Q: The target is a helix-turn-helix domain-containing protein from Neisseriaceae.

Target sequence: MMNDLEIGYTPRNLKFIRQNSGKTQKEIADVLEVALITVQRWEMPVNVNSHVDMPYKKWLEFIEHFK

Starting antibody Fv: VH: EVKLDETGGGLVQPGRPMKLSCVASGFTMDDMFINWVRQSPEKGLEWVAQIGTEYFDYETYYSDSVKGRFTISRDDSKSSVYLQMNNLRAEDMGIYYCTSNNDDIHYWGQGTLVTVSA VL: DVVMTQTPLSLPVSLGDQASISCRSSQSLEDYGGETFNHWYLQKPGQSPKLLIYKSYNRVSGVPDRFSGSGSGTDFTLKISRVEAEDLGVYFCSQTLHVVETFGGGTKLEIK

Predicted structure:
């Protein structure tokens, strides 16, 4: 838990923290005011063409809401 | 060349179940999100359900109108997606489309008609 | 739920005319990054809907450049600069920011 927050955003960290908190990607999207597809792209592996990096500001919002 | 082919529609009595199938050909659906969207004269186009990829542990989402009654599932080895519809109501009547998307790729099938009548 | 309201419901035109279809959403379709999640479809008679424009401005490959999308926030427009016979059908707007997707009621483009 502490290690994930200290190393910041990766697709794997986002997915892991979200799933362990019992939240769906849609619930994350609603809270962060982004499209569901955007959260899906943030969690995709970096080597997939549809991957999009999560903005640092959104990562901080996510950690604040779902830590 | 690319096809999504829906089957399983027909006439069903209110309260009864029905299962729709969708077979993908001409592309690999394994890394695509799959949806069911329905169309009726009264309500127009309505998204019904979505199922994610294996990477997302096949997470599912449902519209409020079908939650608890419908189940979406997929079998990537058969290039197939299913919609199990239980306790059908008159408002569920319409043409059901299977759709798939990944970024700019967005495929729609031809649809299968579901008629709910006493 | 996000309501998508299209106007007009029916749009009779002559071939070669410009056509303009409006879509208004009950909530902003712009995310914090400034991207806009409005989309446009054409459904020709006897066919399923086909995507024309995604994220308000982007034409799908193969869609003629006489189709253009514009707008932001809650107000969006699809324009056809010179209507051709193959453009006839029902146009739908949609949004994908809130819920997975919701659709407008449609606008029938028909030749007068």
């Amino acid at each position: 838990m502490m290690n994930d927050l200290e190393i910041g955003y990766t697709p794997r960290n986002l997915k892991f923290i979200r799933q362990n908190s019992g939240k769906t990607q849609k619930e994350i999207a609603d809270v962060l005011e982004v499209a569901l597809i955007t959260v899906q792209r943030w969690e995709m592996p970096v080597n997939v063409n549809s991957h999009v990096d999560m903005p640092y500001k959104k990562w901080l919002e996510f950690i604040e809401h779902f830590k | 060349e690319v096809k999504l082919d829906e089957t399983g529609g027909g006439l069903v009595q209110p309260g009864r179940p029905m299962k729709l199938s969708c077979v993908a050909s001409g592309f690999t659906m394994d890394d695509m999100f799959i949806n069911w969207v329905r169309q009726s004269p009264e309500k127009g186009l309505e998204w019904v359900a979505q199922i994610g990829t294996e990477y997302f542990d096949y997470e599912t989402y449902y519209s409020d109108s079908v939650k608890g009654r419908f189940t979406i599932s997929r079998d990537d080895s058969k290039s197939s997606v299913y919609l199990q519809m239980n306790n059908l109501r008159a408002e569920d009547m319409g043409i059901y489309y299977c759709t798939s998307n990944n970024d700019d790729i967005h495929y729609w099938g031809q649809g299968t008609l579901v008629t709910v009548s006493a | 739920d996000v309501v998508m309201t299209q106007t007009p419901l029916s749009l009779p035109v002559s071939l070669g005319d410009q056509a303009s279809i409006s879509c208004r959403s009950s909530q902003s379709l712009e995310d914090y990054g400034g991207e806009t999640f409005n989309h446009w479809y054409l459904q020709k008679p006897g066919q399923s809907p086909k995507l024309l424009i995604y994220k308000s401005y982007n034409r799908v490959s193969g869609v003629p450049d006489r189709f253009s999308g514009s707008g932001s926030g809650t107000d969006f427009t699809l324009k056809i600069s010179r209507v051709e016979a193959e453009d006839l059908g029902v146009y739908f707007c949609s949004q994908t920011l809130h819920v997975v997707e919701t659709f407008g009621g449609g606008t029938k483009l028909e030749i007068k």

A: All structures and binding effects described here are computed predictions, not laboratory measurements.

Q: Numbering each chain sequentially, what does D to E at light position 31 do?

A: The starting design has no reliable placement on the target, so this CDR-L1 aspartate has no assignable contacts. The candidate ranks better and is kept. Light E31 rests against target V34 and T38, hydrogen bonding to T38 and the A35 backbone. The extra methylene probably brings the carboxylate within reach of them.

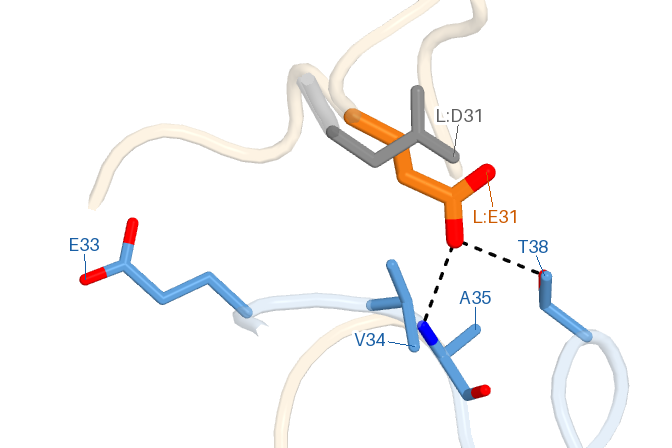
D to E at light position 31, with the old side chain gray, the new one orange, and target E33, V34, A35 and T38 blue. Here and below, any dashes link polar atoms that lie close in one sampled model; the discussion ignores those that don't recur across predictions.

Q: What about F to N at heavy position 56 with N to W at heavy position 102?

A: Heavy F56, in CDR-H2, lies against target Q25, Q40, E43 and M44, while heavy N102, in CDR-H3, lacks a consistent partner. The pair is predicted to improve binding, and both mutations carry forward. Heavy N56 hydrogen bonds to target Q25, and heavy W102 covers target I37, R41 and S50. Nearby, heavy D57 gains a salt bridge to target K15. The tryptophan may fill unused space, but neither mutation can be credited alone.

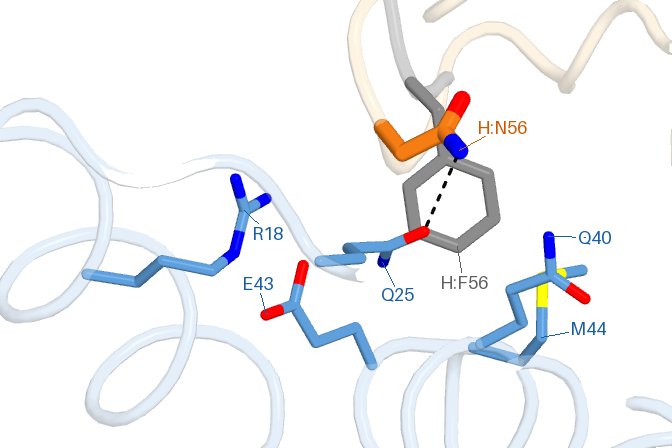
F to N at heavy position 56, with target Q25, Q40, E43 and M44.

Q: And D to K at heavy position 103?

A: This CDR-H3 aspartate forms a salt bridge with target R41. Lysine comes out behind in the prediction and is dropped. Only a backbone hydrogen bond links it to R41, so losing the charge pairing is the likely cost.

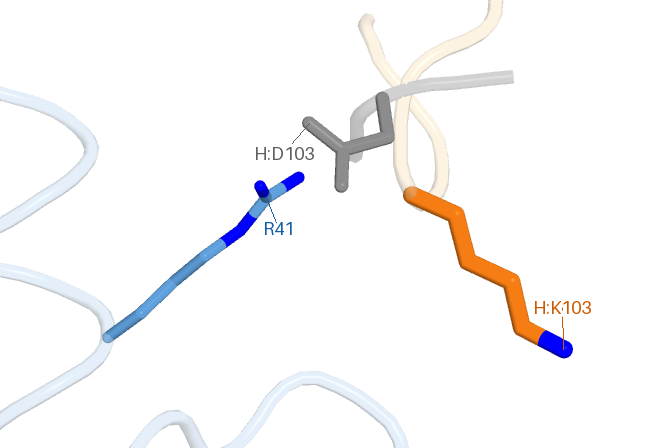
D to K at heavy position 103, with target R41.

Q: How does E to P at light position 31 fare?

A: The glutamate hydrogen bonds to target T38 and the A35 backbone. This candidate ranks far worse than the best design so far and has no dependable binding mode. Proline cannot make those bonds and may also distort the loop.

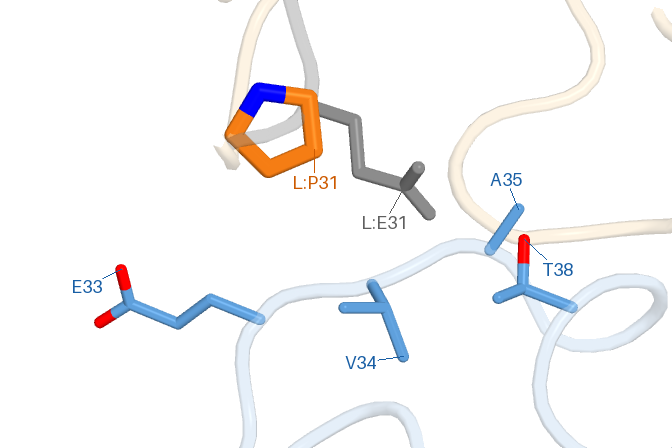
E to P at light position 31, with target V34, A35 and T38.

Q: What happens with N to L at heavy position 56 and D to E at heavy position 57?

A: Heavy N56 hydrogen bonds to target Q25, and heavy D57 engages target K15 and Q19. The combination is far inferior by the score. Heavy E57 retains both partners, while heavy L56 lies against target E43 and M44. Losing the polar contact at 56 may matter, though the longer acid could also fit poorly.

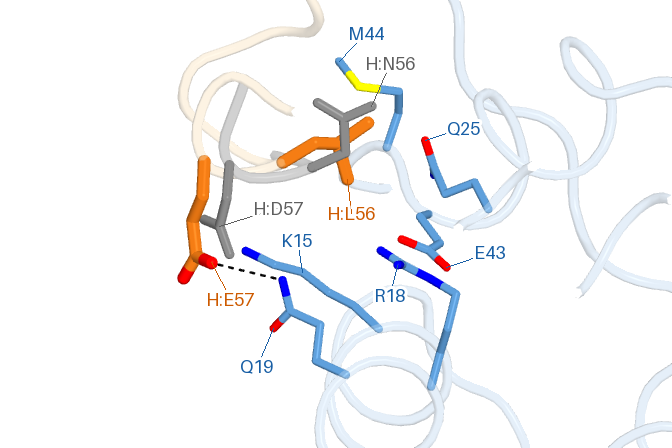
N to L at heavy position 56 and D to E at 57, with target K15, Q19, Q25, E43 and M44.

Q: What does F to V at light position 37 do?

A: This CDR-L1 ring sits against target A35. Valine is expected to reduce affinity sharply, and the antibody's placement becomes uncertain. The ring's bulk may support both that contact and the surrounding loops.

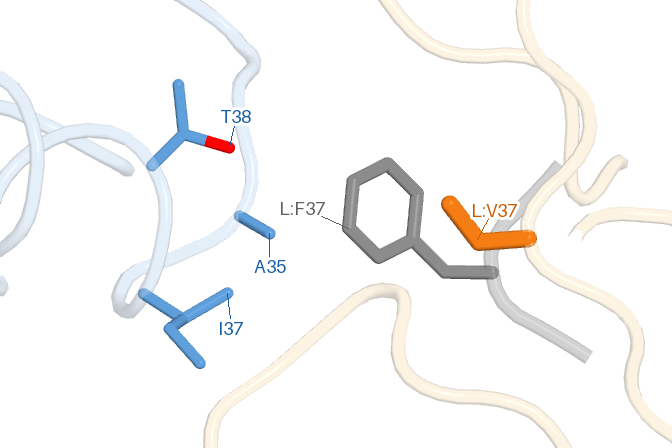
F to V at light position 37, with target A35, I37 and T38.

Q: And Y to L at heavy position 55?

A: This CDR-H2 tyrosine leans on target M44 and P45, and its backbone hydrogen bonds to target K15. The prediction puts leucine far behind, so tyrosine stays. Leucine still touches M44 and P45 but loses the hydrogen bond, suggesting that the ring helps position the backbone.

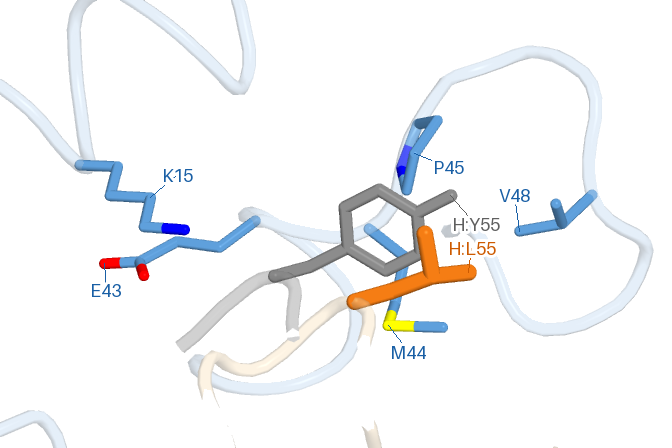
Y to L at heavy position 55, with target K15, M44 and P45.

Q: How about L to R at light position 97?

A: The leucine, in CDR-L3, contacts target V34 and A35. Arginine is expected to enhance affinity and joins the best design so far. It preserves that packing and hydrogen bonds to the backbone of target E33. Its long stem plausibly stands in for leucine while its tip adds a polar anchor.

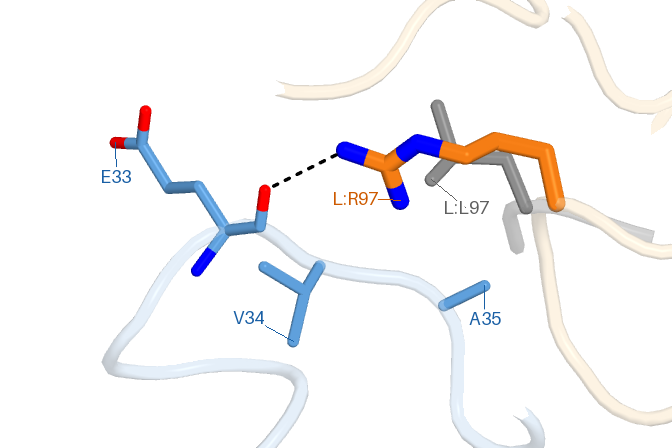
L to R at light position 97, with target E33, V34 and A35.

Q: What comes of K to Q at light position 55?

A: This CDR-L2 lysine sits near target R41, another positive charge. The ranking hardly moves, so lysine remains. Glutamine makes no lasting target contact, and any repulsion it relieves seems minor.

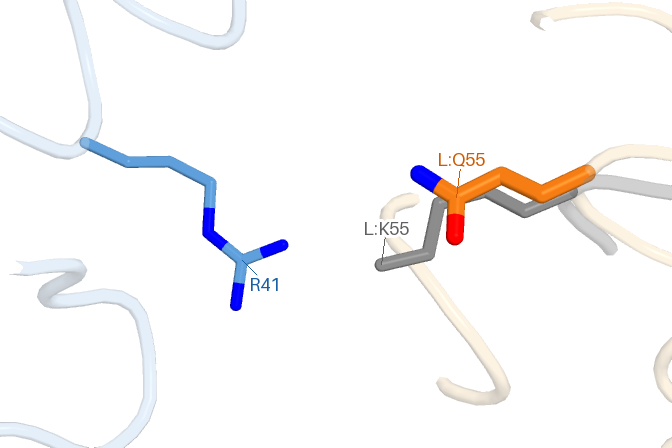
K to Q at light position 55, with target R41.

Q: And I to Q at heavy position 105?

A: This CDR-H3 isoleucine only grazes target N49. The candidate comes out about level in the prediction and is not adopted. Glutamine brushes N49 just as lightly, which suggests a peripheral position.

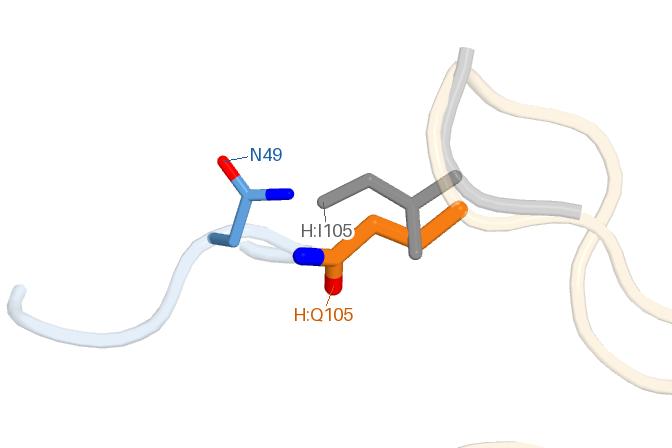
I to Q at heavy position 105, with target N49.

Q: What about Y to F at heavy position 55 with Y to D at light position 32?

A: Heavy Y55 contacts target K15, M44 and P45, while light Y32, in CDR-L1, rests on target P55 and K58. Predicted binding is essentially unchanged, and both tyrosines stay. Heavy F55 reproduces the old contacts. Light D32 gains a salt bridge to target K58 and a backbone hydrogen bond with target E33, but approaches the negative charges of target E33 and E61. These effects may cancel.

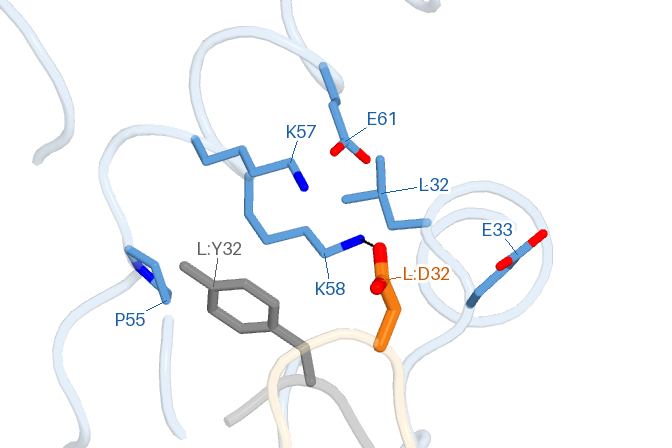
Y to D at light position 32, with target E33, P55, K58 and E61.

Q: How do D to N at heavy position 31 and E to T at heavy position 59 fare together?

A: Heavy D31, in CDR-H1, touches target V48. Heavy E59, in CDR-H2, forms a salt bridge with target R18 and contacts T24 and Q25. This candidate is superior by the score, so both mutations are kept. Heavy N31 meets target M44 and V48, and its backbone hydrogen bonds to target S50, while heavy T59 has no regular partner. Heavy F33 gains target R41 and S50, and heavy N56 switches its hydrogen bond from target Q25 to the Q40 backbone. The loops may settle more snugly there, though the mutations' separate contributions are unknown.

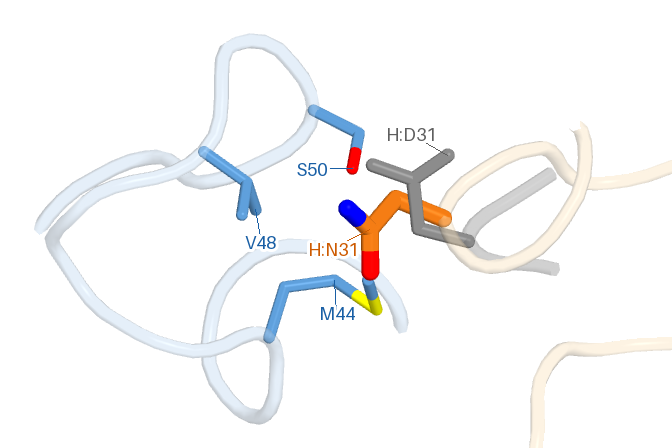
D to N at heavy position 31, with target M44, V48 and S50.

Q: What about D to N at heavy position 103 with Y to M at light position 32?

A: Heavy D103 pairs with target R41, and light Y32 now contacts target V34, W42, P55 and K58. These mutations are predicted to impair binding greatly. Heavy N103 merely skims R41, light M32 loses target W42, and heavy W102 slips off R41. The missing salt bridge probably contributes, as may the missing ring.

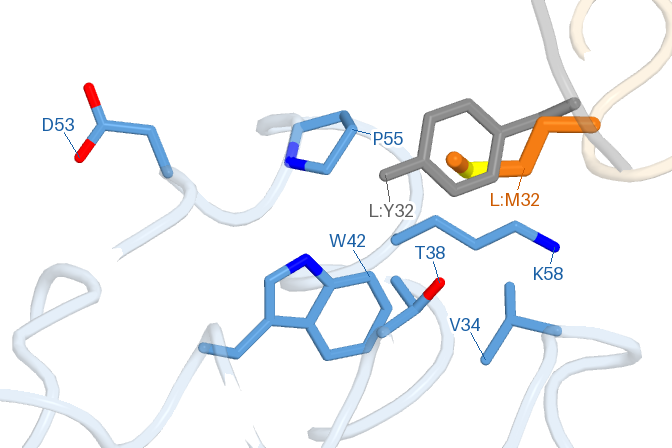
Y to M at light position 32, with target V34, W42, P55 and K58.

Q: And D to E at heavy position 103 with R to P at light position 97?

A: Heavy D103 holds target R41, while light R97 hydrogen bonds to the backbone of target E33 and V34. The candidate ranks far worse and is discarded. It has no trustworthy placement, so contacts cannot show which mutation is responsible. Proline removes arginine's hydrogen bond donors, and glutamate, though still acidic, may be too long.

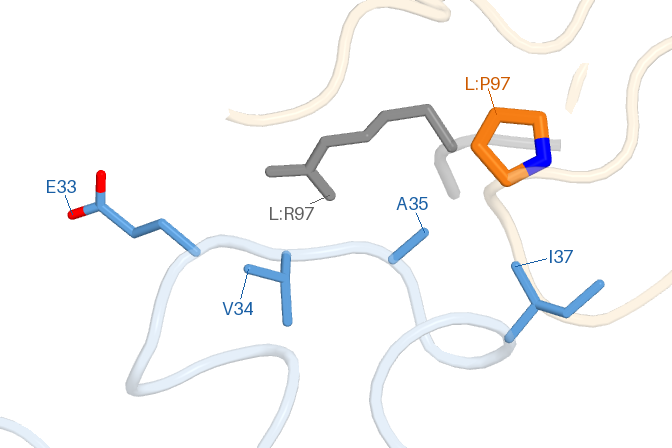
R to P at light position 97, with target E33, V34 and A35.

Q: What does F to Y at heavy position 33 do?

A: This CDR-H1 ring nestles among target I37, Q40, R41, M44 and S50. Tyrosine ranks worse, so phenylalanine stays. The new residue hydrogen bonds to the Q40 backbone but lies against only Q40 and M44. Heavy N56 loses its own bond to Q40, and heavy W102 its bonds to target N49. Accommodating the hydroxyl seems to cost more than it returns.

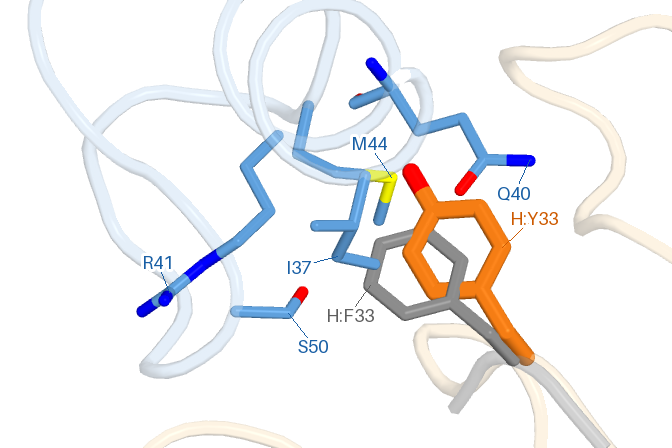
F to Y at heavy position 33, with target I37, Q40, R41, M44 and S50.

Q: Which design is best overall?

A: It carries light E31 and R97 with heavy N31, N56, T59 and W102. It ranks far better than the start, and its interface is predicted with confidence.

Final sequence: VH: EVKLDETGGGLVQPGRPMKLSCVASGFTMDNMFINWVRQSPEKGLEWVAQIGTEYNDYTTYYSDSVKGRFTISRDDSKSSVYLQMNNLRAEDMGIYYCTSNWDDIHYWGQGTLVTVSA VL: DVVMTQTPLSLPVSLGDQASISCRSSQSLEEYGGETFNHWYLQKPGQSPKLLIYKSYNRVSGVPDRFSGSGSGTDFTLKISRVEAEDLGVYFCSQTRHVVETFGGGTKLEIK

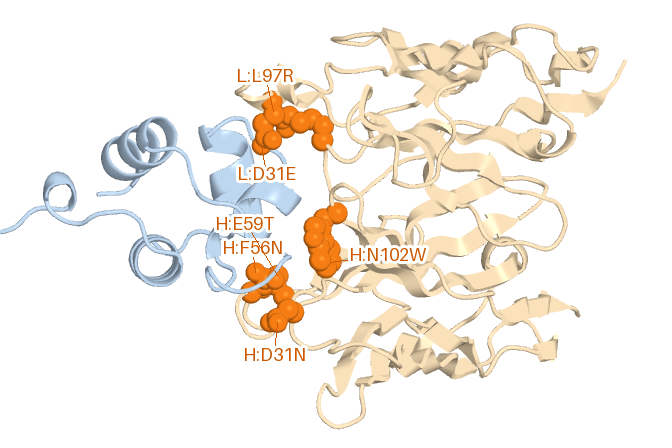
The final complex, with the target pale blue, the binder pale orange and the mutated side chains as orange spheres.

Q: What does this target want from a binder?

A: Along target E33 to T38, the predictions favor long polar side chains that reach the backbone, namely light E31 and R97, beside a bulky light F37. Around target R41 and M44, they favor aromatic rings at heavy 33, 55 and 102, with heavy D103 countering R41. Heavy N31, N56 and D57 add polar links to target S50, Q40 and K15, respectively.

They disfavor proline at light 31, a positive charge at heavy 103, a hydroxyl on the heavy 33 ring, and smaller aliphatic replacements at light 37 or heavy 55.